# Reading a nanobody interface with a Prochlorococcus DUF2949 protein

The starting design was a 122-residue nanobody, modelled against a mostly helical face of a DUF2949 domain-containing protein from Prochlorococcus. All structures and binding outcomes here were computed, and none was measured.

Target sequence: MVHSSQPPGMPSDELCLYLKRKFALTDKAIELGIKKSIEENAPLSIILWSYGLITVSQYQTLLDWINQN

Starting design: QLQLVESGGGLVQPGGSLRLSCAASGFTFSKSIDAWVRQPHGKGLEYIAVIDPEGTLKWYSDSVKGRFTISRDNAKNTLYLQMNSLKPEDTAMYYCAKAGGVTEDDPAKLYKGQGTQVTVSS

In silico complex, binder last:
């Protein structure tokens, strides 16, 4: 099965909406996360977590959502 | 002042093992999310492992999953990377890293040390 992949730091519209609605992230925080994801070659989820833009609990919730979608 | 000092790198044959250490100071290490990143010569940075402050939640890139283990000792302010089954593709400068918080008024920043070279070659 071929899985759809996203470029580093380019989240789907669905993911962006989830981050805004579920975690109340601002557009600015998401933009910073995307920039760092590209610069540091890491998934957006890891960047958001490591920079403290989401909490550990939010990170675990995000992973569960990603694995279901 | 914030300092991260990596050690334990060296020259090793394919299939070998190394254990990297990172001595941290100048911040509350026990409350920090910490990472190992690497940079092969002439290439960009690559996140390879991240660990939560308690040491219970860990992430690994697909390139190292199953071969590398990140760990921490908060009493010693030390971050570790156990590297097993090393491959020539693992040749890189390895850095421990801490991302700056966005709750302060400074821009987000990745803090890393001077690095320790790992070379995997026969």
């Amino acid at each position: 099965m071929v899985h759809s992949s996203q470029p580093p730091g380019m989240p789907s519209d669905e993911l962006c909406l989830y981050l805004k609605r579920k975690f109340a992230l601002t557009d600015k925080a998401i933009e910073l996360g995307i920039k760092k994801s590209i610069e540091e070659n890491a998934p957006l989820s890891i960047i958001l977590w490591s920079y403290g833009l989401i909490t550990v609990s939010q990170y675990q919730t995000l992973l569960d959502w990603i694995n279901q979608n | 002042q914030l300092q991260l000092v990596e050690s334990g790198g060296g020259l090793v044959q394919p299939g070998g093992s190394l254990r990297l250490s990172c001595a941290a100071s100048g911040f509350t290490f026990s409350k920090s999310i910490d990472a190992w990143v690497r940079q092969p010569h002439g290439k960009g940075l690559e996140y390879i492992a991240v660990i939560d402050p308690e040491g219970t939640l860990k992430w690994y890139s697909d390139s190292v999953k199953g071969r590398f283990t990140i760990s921490r000792d908060n009493a010693k302010n030390t971050l570790y990377l156990q590297m097993n089954s090393l491959k020539p593709e693992d040749t890189a400068m390895y850095y421990c890293a801490k991302a700056g918080g966005v709750t302060e008024d400074d821009p987000a920043k990745l803090y890393k040390g001077q690095g320790t070279q790992v070379t995997v070659s026969s």

Numbering runs sequentially along each chain and follows no antibody scheme. Binder I33, V50, D52 and L57 gathered around target W49. Binder W59 lay against target P43 and I46, while binder Y47 and L110 met target E40, the tyrosine through a hydrogen bond. In the binder's long CDR3 loop, A99, V102 and A108 covered target Y51, L53 and L32, and the backbone of A108 hydrogen-bonded to target K36.

Each candidate was made from, and compared with, the best design so far, called the reference. All mutations were in the binder.

## I51V and L57A

With I51V and L57A applied, predicted binding was greatly reduced. L57 had rested on target W49, Y59 and Q60, whereas I51 only grazed target W49. The candidate could not be placed reliably, so its contacts are unknown. Alanine was plausibly too short to cover the leucine's patch, though neither mutation was tested alone.

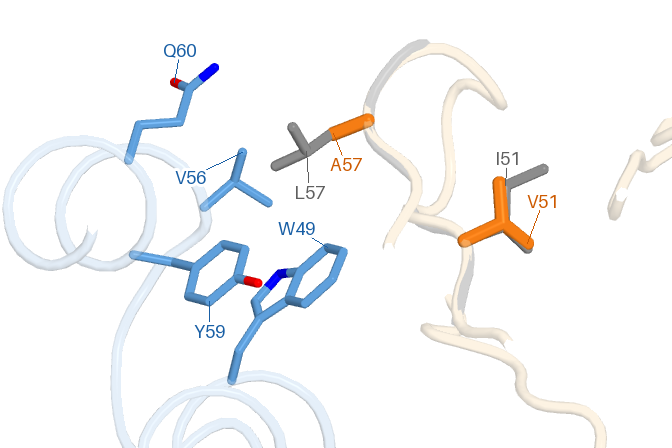
L57A and I51V laid onto the earlier pose near target W49, V56, Y59 and Q60, with old side chains gray, new ones orange and target residues blue. Dashes in these pictures mark polar contacts in a single prediction; only those that persist from model to model count as bonds in the text.

## W59M and K109N

When W59M and K109N were introduced into the reference, modelled binding weakened sharply. W59 had covered target P43 and I46, while K109 hardly reached target Y51. No dependable pose emerged. A flexible methionine may be a poor substitute for a flat indole against proline, but K109N could share the blame.

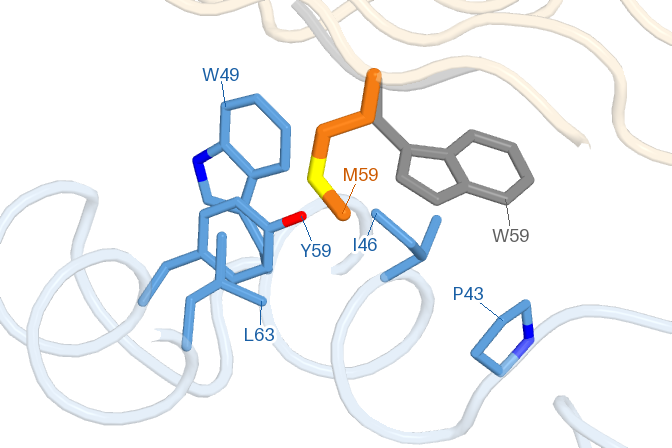
W59M laid onto the earlier pose, with target P43, I46, W49, Y59 and L63.

## A99H

The affinity prediction for A99H pointed steeply down. The alanine methyl had sat against target Y51, and the histidine candidate found no convincing placement. The likely reading is that an imidazole ring needed more room than this spot offered.

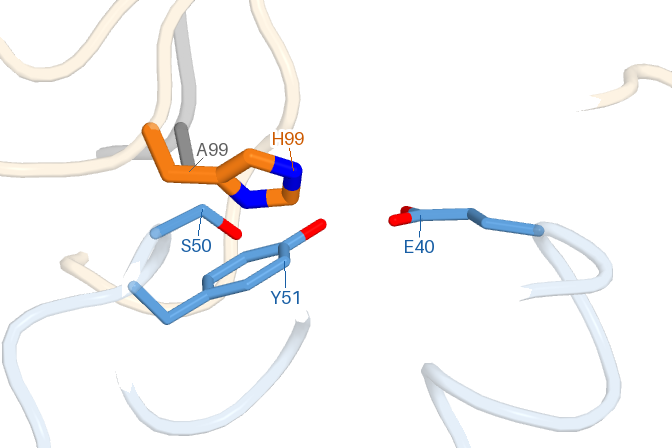
A99H superimposed on the earlier pose, beside target E40, S50 and Y51.

## L57V and G101P

With L57V and G101P in place, computed binding was enhanced, and this candidate replaced the start as the reference. V57 kept the leucine's contacts with target W49, Y59 and Q60 and added target V56, suggesting that a compact branched side chain suited the patch. Position 101 made no lasting contact as either residue, but neighbouring V102 gained target L32. Proline may have stiffened the loop, and either mutation could account for the gain.

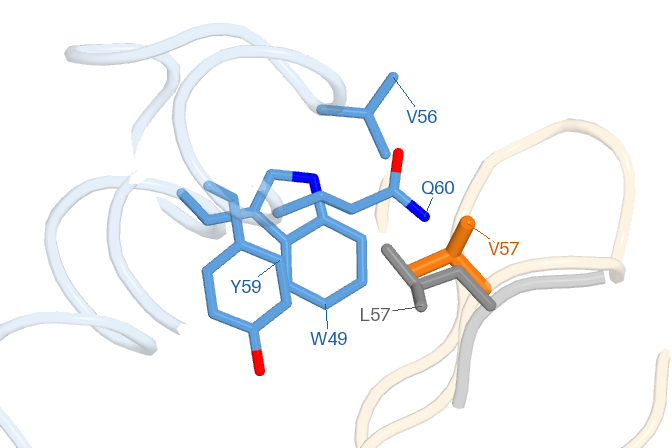
L57V among target W49, V56, Y59 and Q60.

## D52L

When D52L entered the reference, predicted binding became far weaker. The aspartate had lain against target W49. Leucine might seem a natural partner for tryptophan, yet the candidate had no trustworthy pose. Perhaps the aspartate helped shape its own loop, although the contacts could not establish that.

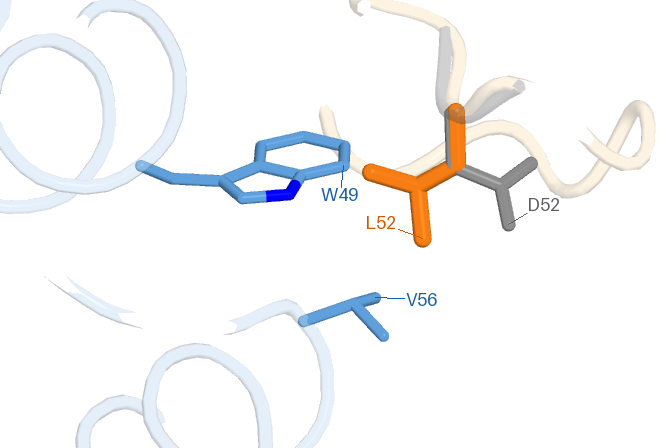
D52L laid onto the earlier pose, near target W49 and V56.

## V102Y and A108F

For V102Y with A108F, the affinity estimate stayed about level, and the reference was kept. F108 retained the alanine's contacts and spread onto target G33, K36, I47 and L53. Y102 touched target A29 and L53 and made a main-chain hydrogen bond with target Y51, but gave up the valine's packing on target L32 and Y51. Binder L110 also left target E40, and binder Y47 shifted its hydrogen bond with that residue to the backbones. Gains and losses apparently cancelled.

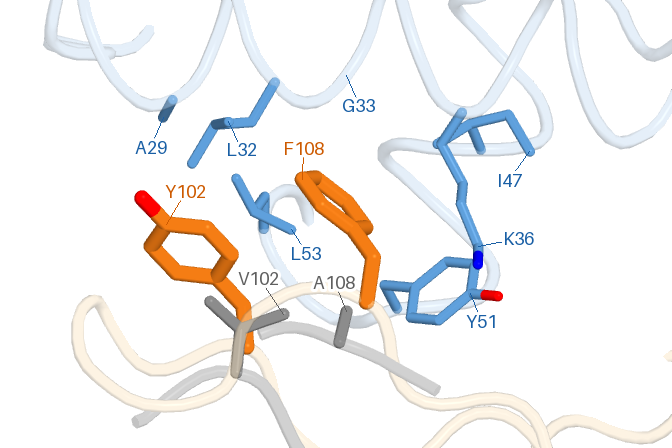
A108F and V102Y with target A29, L32, G33, K36, I47, Y51 and L53.

## G100T and K109I

With G100T and K109I applied, expected binding improved, and both were carried forward. Each position only brushed target Y51 before and after, and the lysine's faint contact with target K36 disappeared. Nearby, binder A99 gained target S50, and binder V102 formed a main-chain hydrogen bond with target Y51. Replacing a flexible glycine may have settled the loop, or removing a positive charge near target K36 may have eased repulsion.

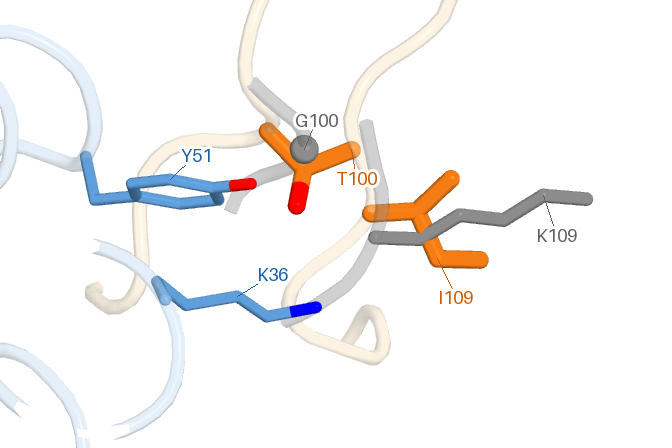
K109I and G100T near target K36 and Y51.

## D34M

When D34M was introduced, predicted binding was left essentially unchanged, and the mutation was not kept. Neither aspartate nor methionine held a contact with the target, which probably explains why so large a chemical change mattered so little.

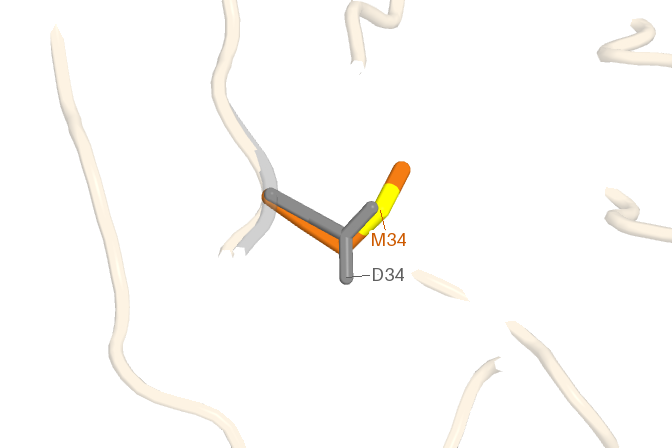
D34M, with no target residue close enough to be drawn.

## I33T and A108D

Computed affinity went down for I33T with A108D. T33 kept target W49 but lost the isoleucine's contact with target S50. D108 formed a salt bridge with target K36, at the expense of the backbone hydrogen bond to that lysine and the packing on target L32 and Y51. Binder Y47 and E104 picked up target S50 and K28 respectively, but binder A99 left target S50 and binder V102 left target Y51. The new charge pair seemingly could not repay the disturbed loop, though I33T may also have cost something.

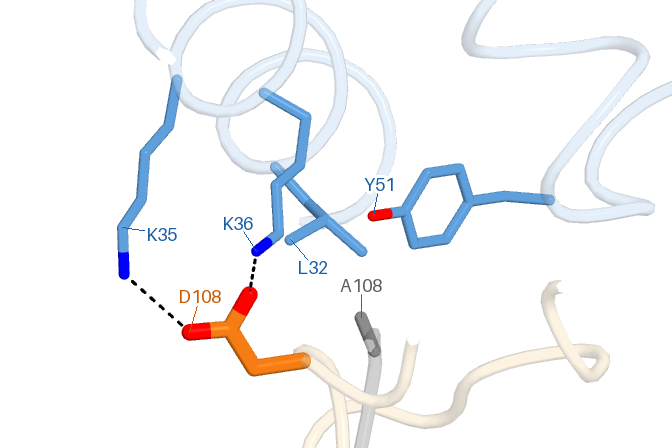
A108D beside target L32, K35, K36 and Y51.

## I33M and A99Q

With I33M and A99Q applied, modelled binding was reduced. M33 held target W49 but let go of target S50, while Q99 touched target S50 and Y51 as alanine had. Binder A108 gained packing on target K36, and binder V57 slipped off target Q60. The longer side chains may have nudged the binder out of its seat, but their effects could not be separated.

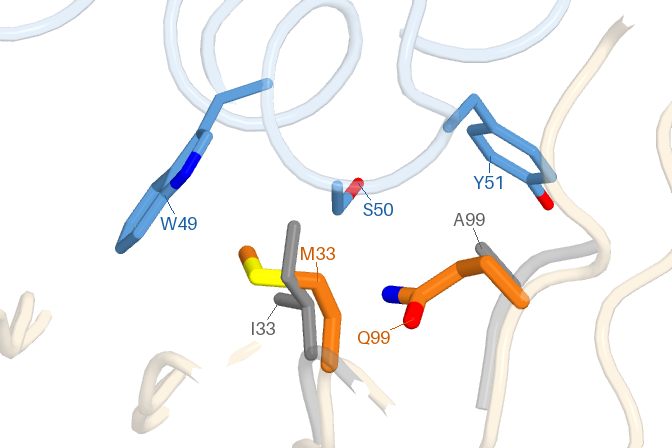
A99Q and I33M with target W49, S50 and Y51.

## V50T and A99T

When V50T and A99T were added to the reference, predicted binding weakened. T50 still met target W49, though with a hydroxyl replacing one of valine's methyl groups. T99 kept target S50 and Y51 and added a hydrogen bond to the backbone of S50. Burying polar groups means stripping away their water, a cost the new bond may not have covered.

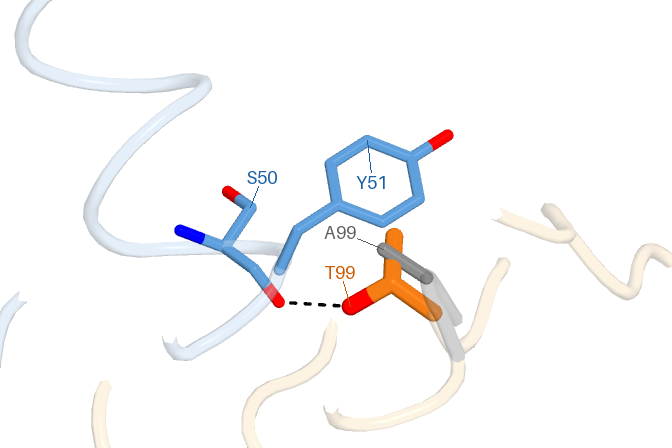
A99T, from the double mutant, against target S50 and Y51.

## A99T alone

The affinity prediction for A99T alone also fell below the reference. Threonine again preserved the alanine's packing and hydrogen-bonded to the backbone of target S50, while binder A108 gained packing on target K36. A99T was therefore enough to do harm, leaving the effect of V50T unresolved. Taken with histidine and glutamine, this suggested that position 99 had little room beyond a methyl group.

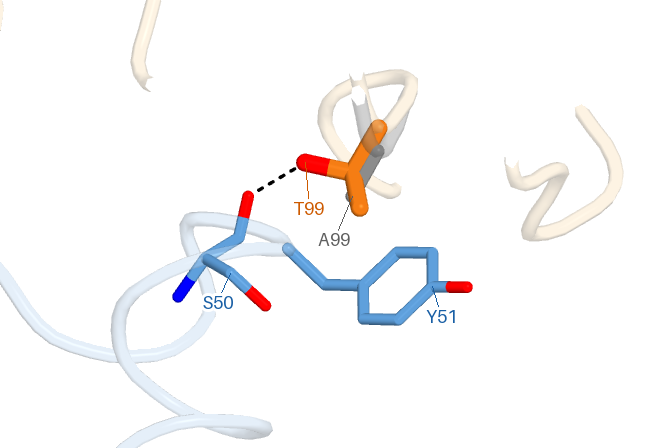
The single mutation A99T beside target S50 and Y51.

## V50L and V102F

With V50L and V102F in place, computed binding was reduced. L50 reached beyond target W49 to target I46 and S50. F102 kept target L32 and L53 and the main-chain bond with target Y51, but no longer lay against that tyrosine. Either crowding at 50 or the lost packing at 102 could explain the decline.

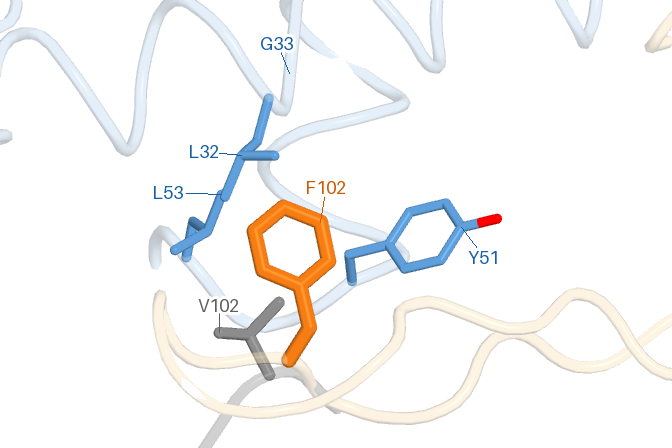
V102F among target L32, G33, Y51 and L53.

## A108G

When A108G was introduced, predicted binding improved, and the candidate became the reference. Glycine surrendered the methyl's contacts with target L32 and Y51 but kept the backbone hydrogen bond to target K36. Binder P107 now settled on target L32 and made its own backbone bond to K36. Removing the side chain probably let the loop lie closer or adopt a more comfortable backbone conformation.

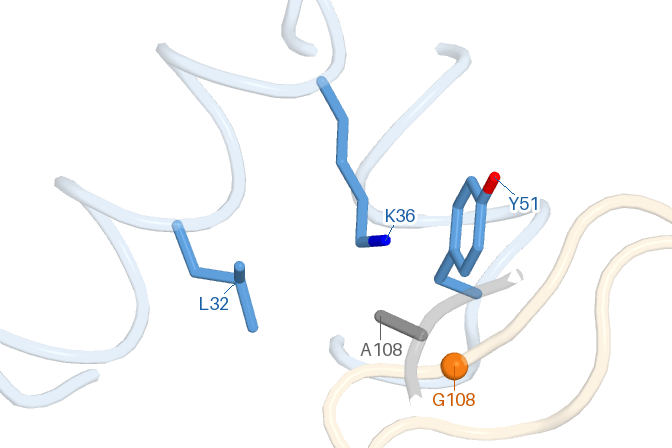
A108G near target L32, K36 and Y51.

## D52L and A99S

Estimated affinity dropped steeply for D52L with A99S. L52 touched target V56 as well as W49, and S99 kept the alanine's contacts with target S50 and Y51. However, binder V57 lost target Y59 and Q60, and binder I33 lost target S50. Leucine may have displaced its neighbours. Since D52L had already been very damaging alone, the pair said little about serine.

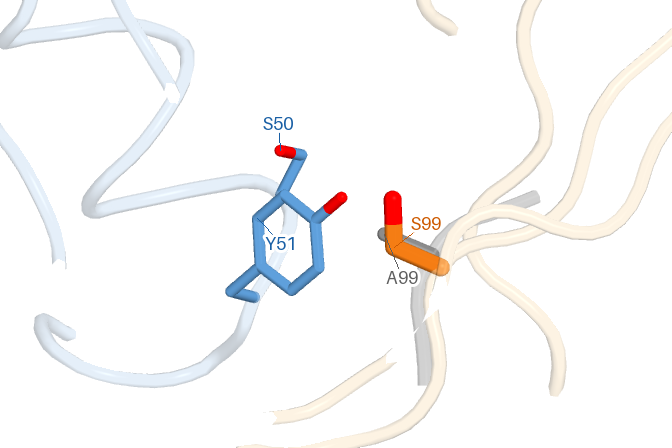
A99S beside target S50 and Y51.

## L110Y

With L110Y applied, expected binding was greatly reduced. Tyrosine met target E40 just as leucine had, but binder A99 lost target S50 and binder G108 lost its backbone bond to target K36. The larger, rigid ring seems to have levered the loop away from those contacts.

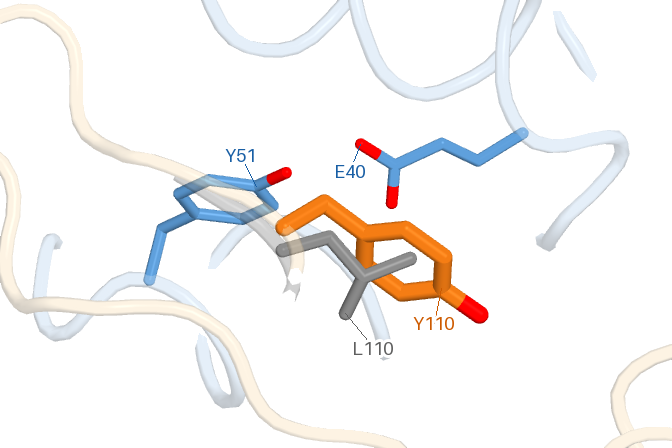
L110Y with target E40 and Y51.

## G108L

When G108L was introduced into the reference, modelled binding weakened severely. Leucine kept the backbone bond to target K36 and added packing on target L32, K36 and Y51. Binder E104 gained a hydrogen bond to target T26, and binder D105 a salt bridge with target K28. Against that, binder V102 left target L32, binder V57 left target Q60, and binder L45 lost a backbone bond to target N41. Such scattered losses suggested that the whole binder had shifted to accommodate the leucine.

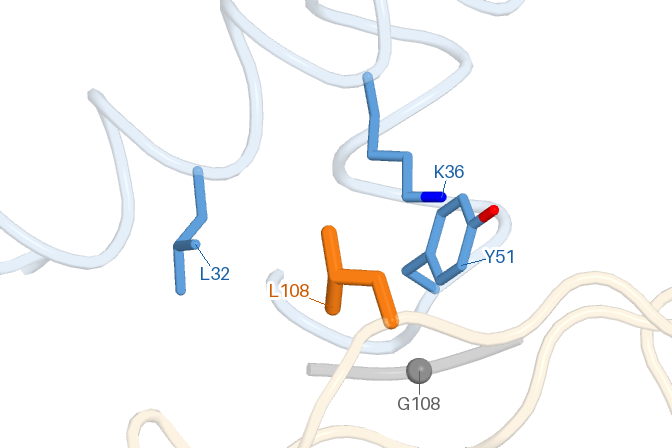
G108L against target L32, K36 and Y51.

## The design with L57V, G100T, G101P, A108G and K109I

The best design overall was the reference established by A108G. Its predicted binding was far better than that of the start, with moderate confidence in the modelled interface.

Final design: QLQLVESGGGLVQPGGSLRLSCAASGFTFSKSIDAWVRQPHGKGLEYIAVIDPEGTVKWYSDSVKGRFTISRDNAKNTLYLQMNSLKPEDTAMYYCAKATPVTEDDPGILYKGQGTQVTVSS

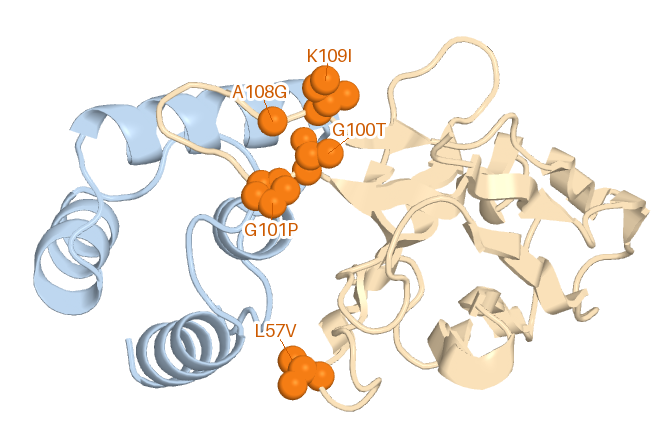
The final complex, with the target pale blue, the binder pale orange and the side chains that differ from the start as orange spheres.

## What this target wants from a binder

The predictions favored enclosing target W49 with binder I33, V50, D52 and V57, that is, branched hydrophobic side chains and an aspartate that leucine could not replace. Beside them, the best design kept aromatic W59 on target P43 and I46, and both Y47 and aliphatic L110 on target E40.

Along target L32, K36, S50, Y51 and L53, they favored a close-fitting binder loop, with alanine at 99, valine at 102 and glycine at 108, and hydrogen bonds supplied by the backbone of 102, 107 and 108. Binder T100, P101 and I109 arrived in favorable pairs despite little or no contact, so any contribution was probably indirect.

The predictions argued against enlarging binder position 99, or placing leucine at 52 or 108 or tyrosine at 110. Alanine at 57, methionine at 59, aspartate at 108, phenylalanine at 102 and replacements at 33 and 50 also fared poorly, though only paired mutations tested them. An added hydrogen bond, salt bridge or hydrophobic contact was no assurance of better predicted binding, especially when existing contacts were lost to make it.